A phenylalanine near the C-terminus of a bacterial D-aminopeptidase marks the site on this target, a largely helical, nonpolar surface bordered by proline-containing loops. A 68-residue minibinder meets it with helix 2, helix 3 and the loop between them. Every structure and binding outcome here is computed, and none comes from an experiment.

The target sequence is: MKIYVSADIEGVAGVVSPQQGQPGNPEYERARRLMTEEVSAVVAGAFAGGATEVLVNDSHGPMTNLIPELLDPRAELILGKPKPMNMCAGLDGGFSGVMFTGYHTGAGRHGVLAHTVNGFAFRTIRLNGRPCSEATLNGAYAGSLGVPVLLISGDDLTAEECGEHFLDARRVVTKQALGARAARAISPALARERLRTEAEAAVREARTRRLALFTIVPPYRLEIVLNTPALADLAAIIPAAERLDPVTVGFDAGGMGDVLGWVNTVSALSAFLR

The starting binder, our first template, is: MKEMSLVERYQFVADVTEEAYEELKAEGVEVSEEKKEKLLEPLKYAFSLFPKGYGYEKLLENIKAVLS

Predicted structure:
């Protein structure tokens, strides 16, 4: 029973502002500790449920947010960037399930800190006509490898969105969204308790039955709507990119790995205009 | 298309970017060396994530368009 955890920060119970997710801000140090403690609770729950290995991937921003010495010592940890597949680095078909912690809703939607991958650059990401969140992109990648989503945590709107896609995933609501930068959060201690309990139950269920996969049917048509024409000019540097209009580029892909690769490549190029 | 190591990808990006800059200069287009250098770091990062299957000539053309 190998369990993979893709850990973000926006959906952590006590996190509501961009500054809490961004190194160099005073409030960031407390927020990264909250993130680490939630992930550690998930790891402990997964082992209690019968996991034999847990791999944690720091999936937020600089991808150096988790504090290794505060993480359950039985987990292995992927840190830093660049790394292949970014939020899904190290994930393969040998895992029994994935868990998405501290996730959020996609670009252009209600929810605390809603965006998809890069809020500076991306207005919308569509895959086969479907607007995507990070959860739907990463979930479809996992599903293409035969790996079910076992758990998702974030605000109430993230849980609602993911409940329609990840039919067998357990959902931990860490806060009720009041706006893009405001929430009614449960206490950090209660969030950790619920995460531990639900991660344990998720792994126990995965041991006893085959869980539903979330998939998007290939072939894949990826369309990225950028916030400005200048950002689309940068995306169009990529030879495989098709310029569809002043702000939109498209890609054809045969696998979800290529889909994630193009999203991440366009995101990386946007740094030129920051 | 041959697989490139990370070092080979970085060198490839540096080579294409420099060629784009030099070609624009030879065409009489004013190009900022500062703009070229600013674009290079995002390109290197992007290429570390790049799926295989890109062509030198099309990339050169596209970089020239951004630099000009």
């Amino acid at each position: 029973m190998k369990i993979y955890v893709s850990a973000d920060i926006e959906g952590v119970a006590g996190v509501v502002s961009p500054q809490q997710g961004q190194p160099g801000n005073p409030e960031y140090e407390r927020a990264r500790r909250l993130m680490t403690e939630e992930v550690s609770a998930v790891v402990a729950g997964a082992f209690a449920g019968g996991a034999t290995e847990v791999l944690v991937n720091d999936s937020h921003g600089p991808m150096t947010n988790l504090i290794p010495e505060l993480l359950d010592p039985r987990a292995e940890l992927i840190l830093g960037k660049p790394k292949p597949m970014n939020m899904c680095a190290g994930l393969d078909g040998g895992f029994s399930g994935v868990m998405f912690t501290g996730y959020h809703t996609g670009a252009g939607r209600h929810g605390v800190l809603a965006h998809t991958v890069n809020g500076f650059a991306f207005r919308t990401i569509r895959l086969n006509g479907r607007p995507c969140s990070e959860a739907t992109l990463n979930g479809a990648y996992a599903g293409s490898l035969g790996v079910p989503v076992l758990l998702i945590s974030g605000d109430d709107l993230t849980a609602e969105e993911c409940g329609e896609h990840f039919l067998d995933a357990r959902r931990v609501v860490t806060k009720q969204a009041l706006g893009a930068r405001a929430a009614r959060a449960i206490s950090p201690a209660l969030a950790r308790e619920r995460l531990r309990t639900e991660a344990e139950a998720a792994v126990r269920e995965a041991r006893t039955r085959r869980l539903a996969l979330f998939t998007i049917v290939p072939p894949y048509r990826l369309e990225i709507v950028l916030n400005t024409p200048a950002l689309a000019d940068l995306a169009a540097i990529i030879p495989a990119a098709e310029r569809l209009d002043p702000v939109t580029v498209g890609f054809d892909a045969g696998g979800m790995g290529d889909v994630l690769g193009w999203v991440n490549t366009v995101s990386a190029l946007s740094a030129f205009l920051r | 298309m041959k697989e490139m190591s990370l070092v080979e990808r970085y060198q490839f990006v540096a080579d294409v970017t420099e060629e784009a800059y030099e070609e624009l200069k030879a065409e009489g287009v004013e190009v900022s060396e500062e703009k070229k250098e600013k674009l290079l770091e995002p390109l290197k990062y992007a290429f570390s994530l790049f799926p295989k299957g890109y062509g030198y000539e099309k990339l050169l053309e596209n970089i020239k368009a951004v630099l000009s």

The first mutant is S48→A, in binder helix 2, where the serine rests against target P82. This mutation is predicted to tighten binding, and the mutant becomes the template. The alanine makes no lasting contact with the target, but binder L49 now reaches target K83. Alanine favors a helix more than serine does, so the benefit may come from a steadier helix 2.

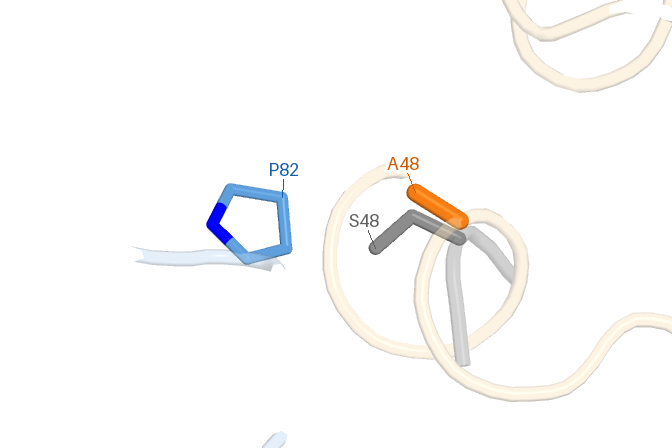
S48→A beside target P82, with the old side chain in gray, the new one in orange and target residues in blue. Dashes in these pictures mark polar contacts in a single prediction; a bond that most other predictions lack is treated as absent in the text.

Next comes L39→Y + N62→F. Binder L39, in helix 2, touches target I237 and F272, while N62, in helix 3, lies against I237 and hydrogen-bonds to the target backbone at A236 and I237. Here the prediction is much worse binding, so the template stays. No reliable pose emerges. Phenylalanine cannot make the asparagine's hydrogen bonds, and both new rings need extra room, but either mutation could be responsible.

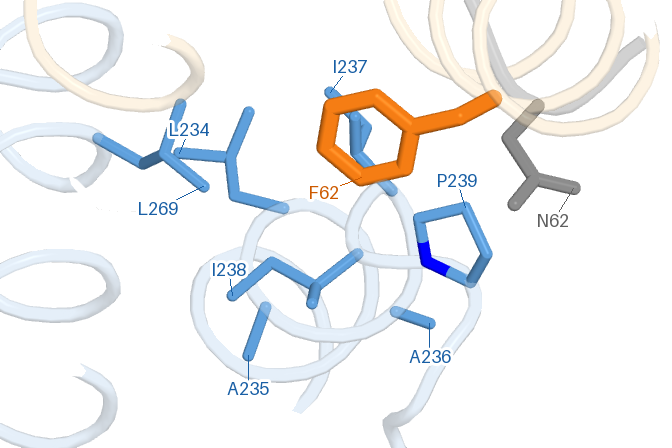
N62→F laid onto the template's pose, near target A236, I237 and P239.

P42→V replaces a helix 2 proline that sits against target L269, A271 and F272. Applied to the template, it yields a tighter predicted binder and is carried forward. Valine touches the same residues, while binder L59 picks up target I237 and binder L43 lets go of target L269. Valine probably keeps the nonpolar fit while restoring the backbone NH that proline denies a helix.

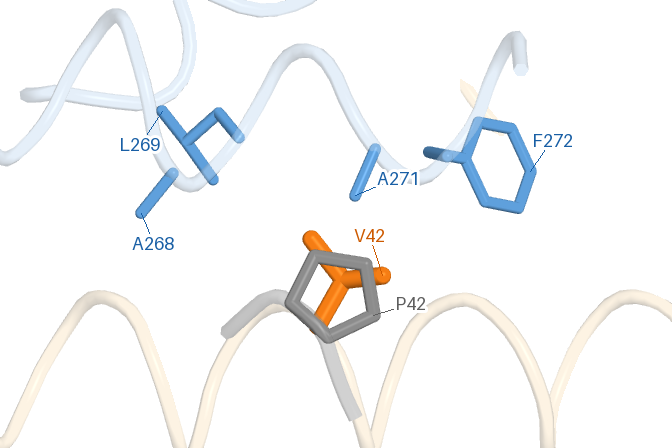
P42→V among target A268, L269, A271 and F272.

One residue along, L43→W changes a leucine that touches target I237. This mutant is predicted to bind far more loosely and is dropped. The tryptophan reaches both I237 and L269, but binder Y45 loses target A268, binder L49 loses target P82, and the salt bridge from binder K52 to target D258 breaks. The bulky indole seems to gain its local contact by unseating the rest of the helix and the loop.

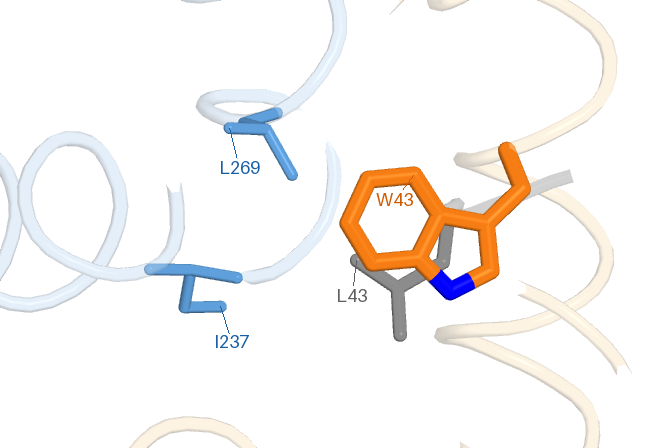
L43→W next to target I237 and L269.

A46→K alters a helix 2 alanine that lies against target L269. The story here is much worse predicted binding, and the alanine stays. The mutant cannot be placed on the target with confidence. Most likely a long, charged side chain finds neither room nor enough water where a methyl group meets a leucine.

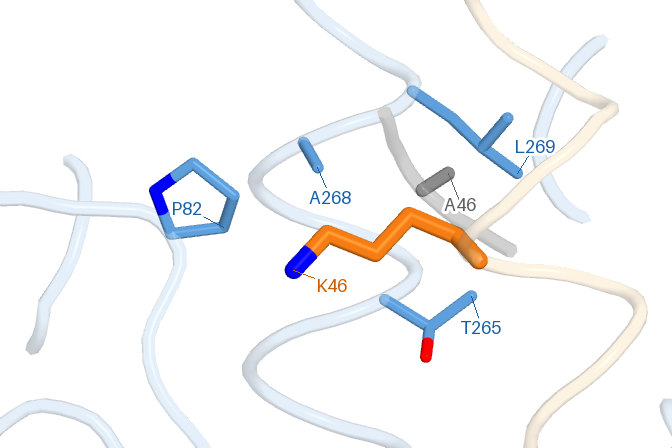
A46→K with target P82, T265, A268 and L269.

Y45→E + V66→F involves both helices. Binder Y45 lies across target K81, P82 and A268, and V66, near the end of helix 3, touches target I237 and F272. Together the mutations yield a tighter binder in the model, and both enter the template. The glutamate retains only P82, whereas the phenylalanine keeps the valine's partners and adds target D233 and L234. That broader coverage is the likelier source of the gain, though this mutant alone cannot separate the two.

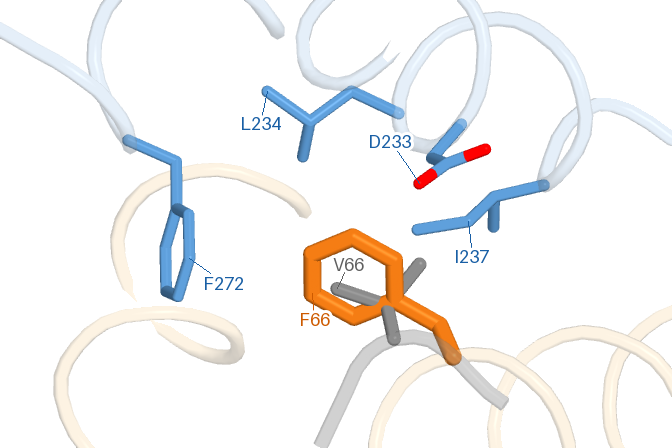
V66→F among target D233, L234, I237 and F272.

E45→Y then returns the tyrosine in place of a glutamate that touches only target P82. This mutant is expected to bind about as well as the template, which keeps its glutamate. The ring touches target P82 and A268, while binder L49 loses target K83. Since either residue serves at position 45, the preceding gain probably belongs to V66→F.

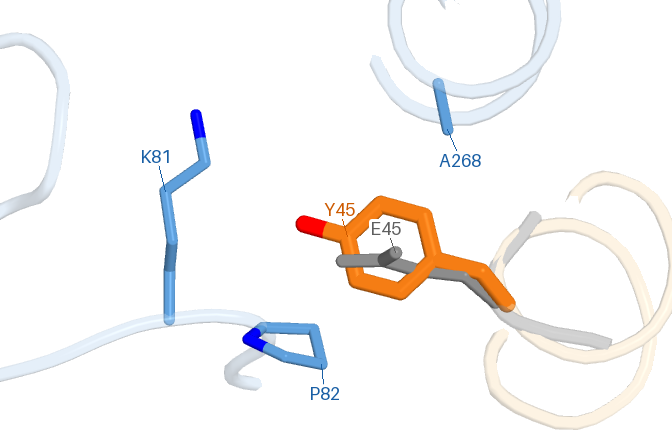
E45→Y beside target K81, P82 and A268.

E45→Y + K58→E pairs the same exchange next to target P82 with a charge reversal in helix 3, where the lysine leans on target P239. Predicted binding comes out about the same, and neither mutation is kept. The tyrosine again touches P82 and A268, and E58 still meets P239. That contact presumably uses the methylene groups common to lysine and glutamate, with little regard for charge.

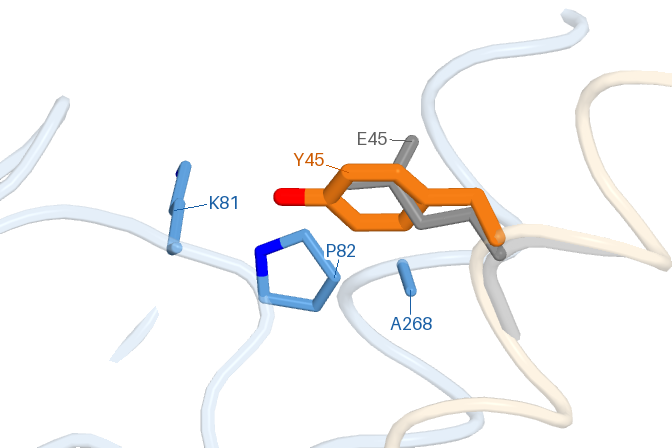
E45→Y in the double mutant, with target K81, P82 and A268.

N62→Y + F66→V changes two helix 3 residues: the asparagine bonded to the target backbone at A236 and I237, and the phenylalanine covering target D233, L234, I237 and F272. The pair yields a far looser predicted binder and is discarded. The pose shifts, with Y62 hydrogen-bonding to the backbone of L234 and touching target I237 and L269. V66 holds only L234 and F272, and binder L59 leaves target P239. Both the displaced hydrogen bonding and the smaller side chain at 66 may contribute.

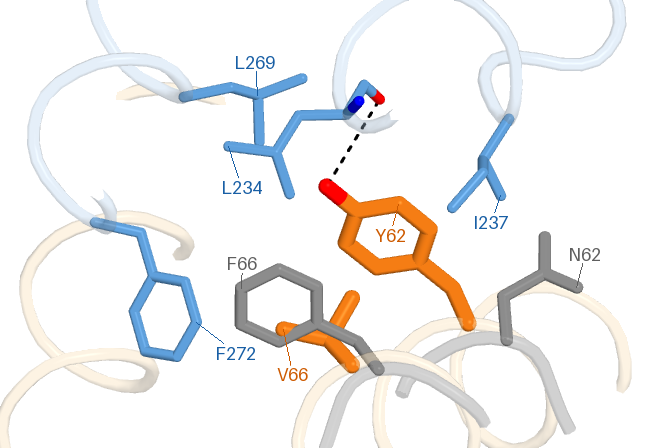
N62→Y + F66→V near target L234, I237, L269 and F272, with the old binder laid onto the new pose.

Back in helix 2 we have K35→L + L43→H. The lysine rests on target F272, and the leucine only grazes target I237 and L269. This mutant is computed to bind much more loosely, so the template is unchanged. There is no dependable pose to inspect. A polar imidazole may be unwelcome beside those aliphatic residues, but a cost from K35→L cannot be excluded.

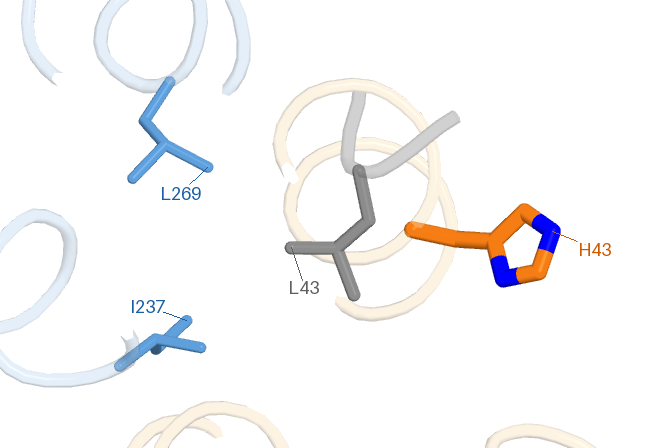
L43→H laid onto the template's pose, beside target I237 and L269.

N62→L changes only the asparagine that touches target I237 and bonds to the backbone there and at A236. The prediction for this one is far worse binding, and the asparagine stays. The model finds no convincing placement for the mutant. Leucine is close to asparagine in size but has no side-chain amide, which points to the lost hydrogen bonds. The same loss would fit the earlier mutants carrying phenylalanine or tyrosine here.

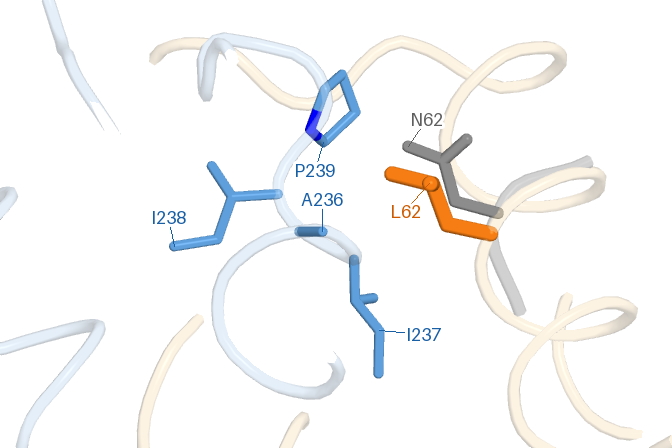
N62→L laid onto the template's pose, with target A236, I237, I238 and P239.

L49→T + L59→I swaps two leucines for β-branched residues. Binder L49, at the end of helix 2, touches target P82 and K83, and L59, in helix 3, touches target P239. Applied together, they yield a much looser binder in the model and are left behind. The threonine meets target N264 and hydrogen-bonds to T265, and the isoleucine keeps P239, but the binder shifts and its F50 loses target D258 and G261. Branching near the backbone may disturb the seating of either helix, and the new hydrogen bond apparently does not compensate.

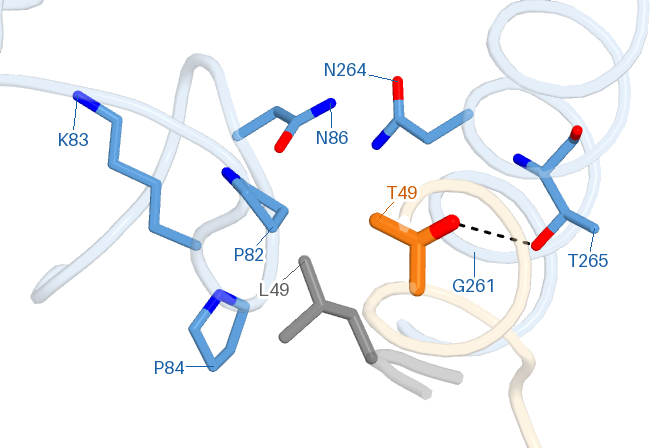
L49→T with target P82, K83, N264 and T265.

E45→Y + L49→M alters neighboring turns of helix 2, where the glutamate touches target P82 and the leucine touches P82 and K83. This mutant is predicted to bind more tightly and becomes the template. The tyrosine spans target K81, P82 and A268, and the methionine bridges target P82 and N264. Because E45→Y alone makes little difference, the methionine is the likely cause, perhaps with help from the ring. Its flexible, unbranched chain seems suited to the space between the target's loop and helix.

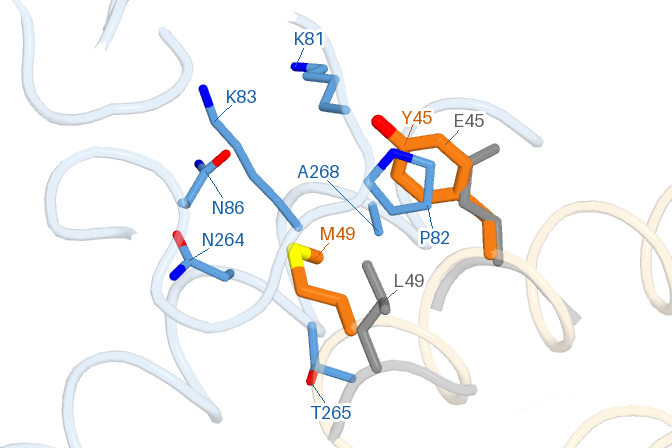
E45→Y + L49→M among target K81, P82, N264 and A268.

F50→M falls in the binder's connecting loop, where the phenylalanine lies against target D258, G261 and W262. Here predicted binding is worse, and the phenylalanine is retained. The methionine touches target W262 and T265, with a backbone hydrogen bond to T265, and binder P51 takes up the ring's former partners. Meanwhile binder L39 loses target I237, and binder K52 no longer packs against target D258. A flat ring probably covers the shallow surface at the glycine better than a flexible chain does.

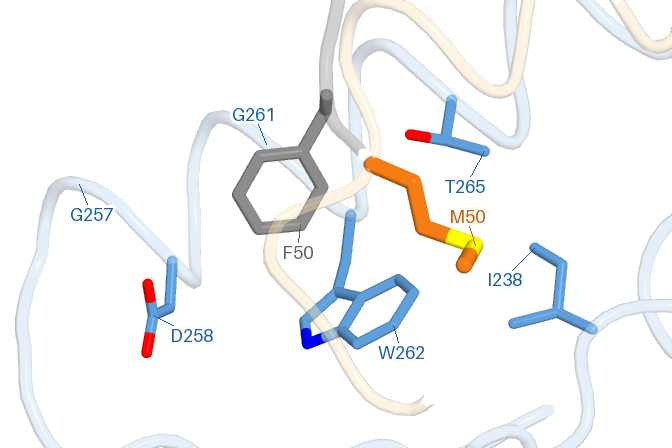
F50→M near target D258, G261, W262 and T265.

The best design overall carries P42→V + S48→A + L49→M + V66→F, with position 45 back at its original tyrosine. It is predicted to bind far better than the starting binder, and its interface is modelled with confidence.

Its sequence is: MKEMSLVERYQFVADVTEEAYEELKAEGVEVSEEKKEKLLEVLKYAFAMFPKGYGYEKLLENIKAFLS

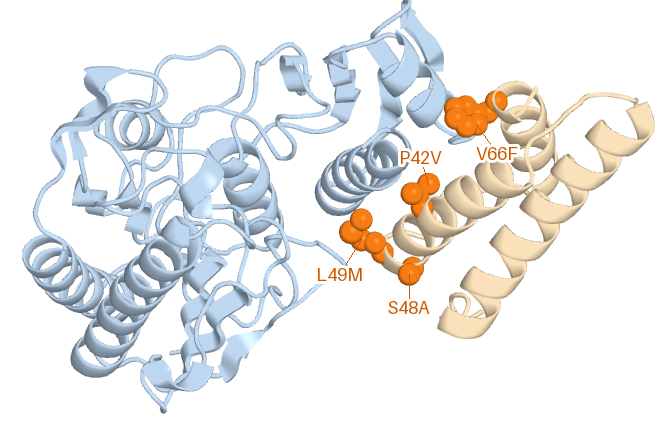
The whole final complex, with the target in pale blue, the binder in pale orange and the side chains that differ from the start as orange spheres.

What the predictions favor against this target is close nonpolar packing around its I237, L269 and F272, together with a precise polar anchor. On the binder, L39, V42 and L43 supply that packing from helix 2, K35 and K38 flank target F272, and an aromatic ring at 66 extends the coverage toward target D233 and L234. The anchor is an asparagine at 62, hydrogen-bonded to the target backbone at A236 and I237.

Toward the other end of the interface, the predictions favor alanine at binder position 48, a flexible methionine at 49 and phenylalanine at 50, with K52 forming a salt bridge to target D258. Binder position 45 tolerates tyrosine or glutamate, and 58 lysine or glutamate. The predictions argue against a hydrophobic replacement for N62, great bulk at 43 and a long, charged residue at 46. Histidine at 43 and β-branching at 49 or 59 are also suspect, although each appears only alongside another mutation.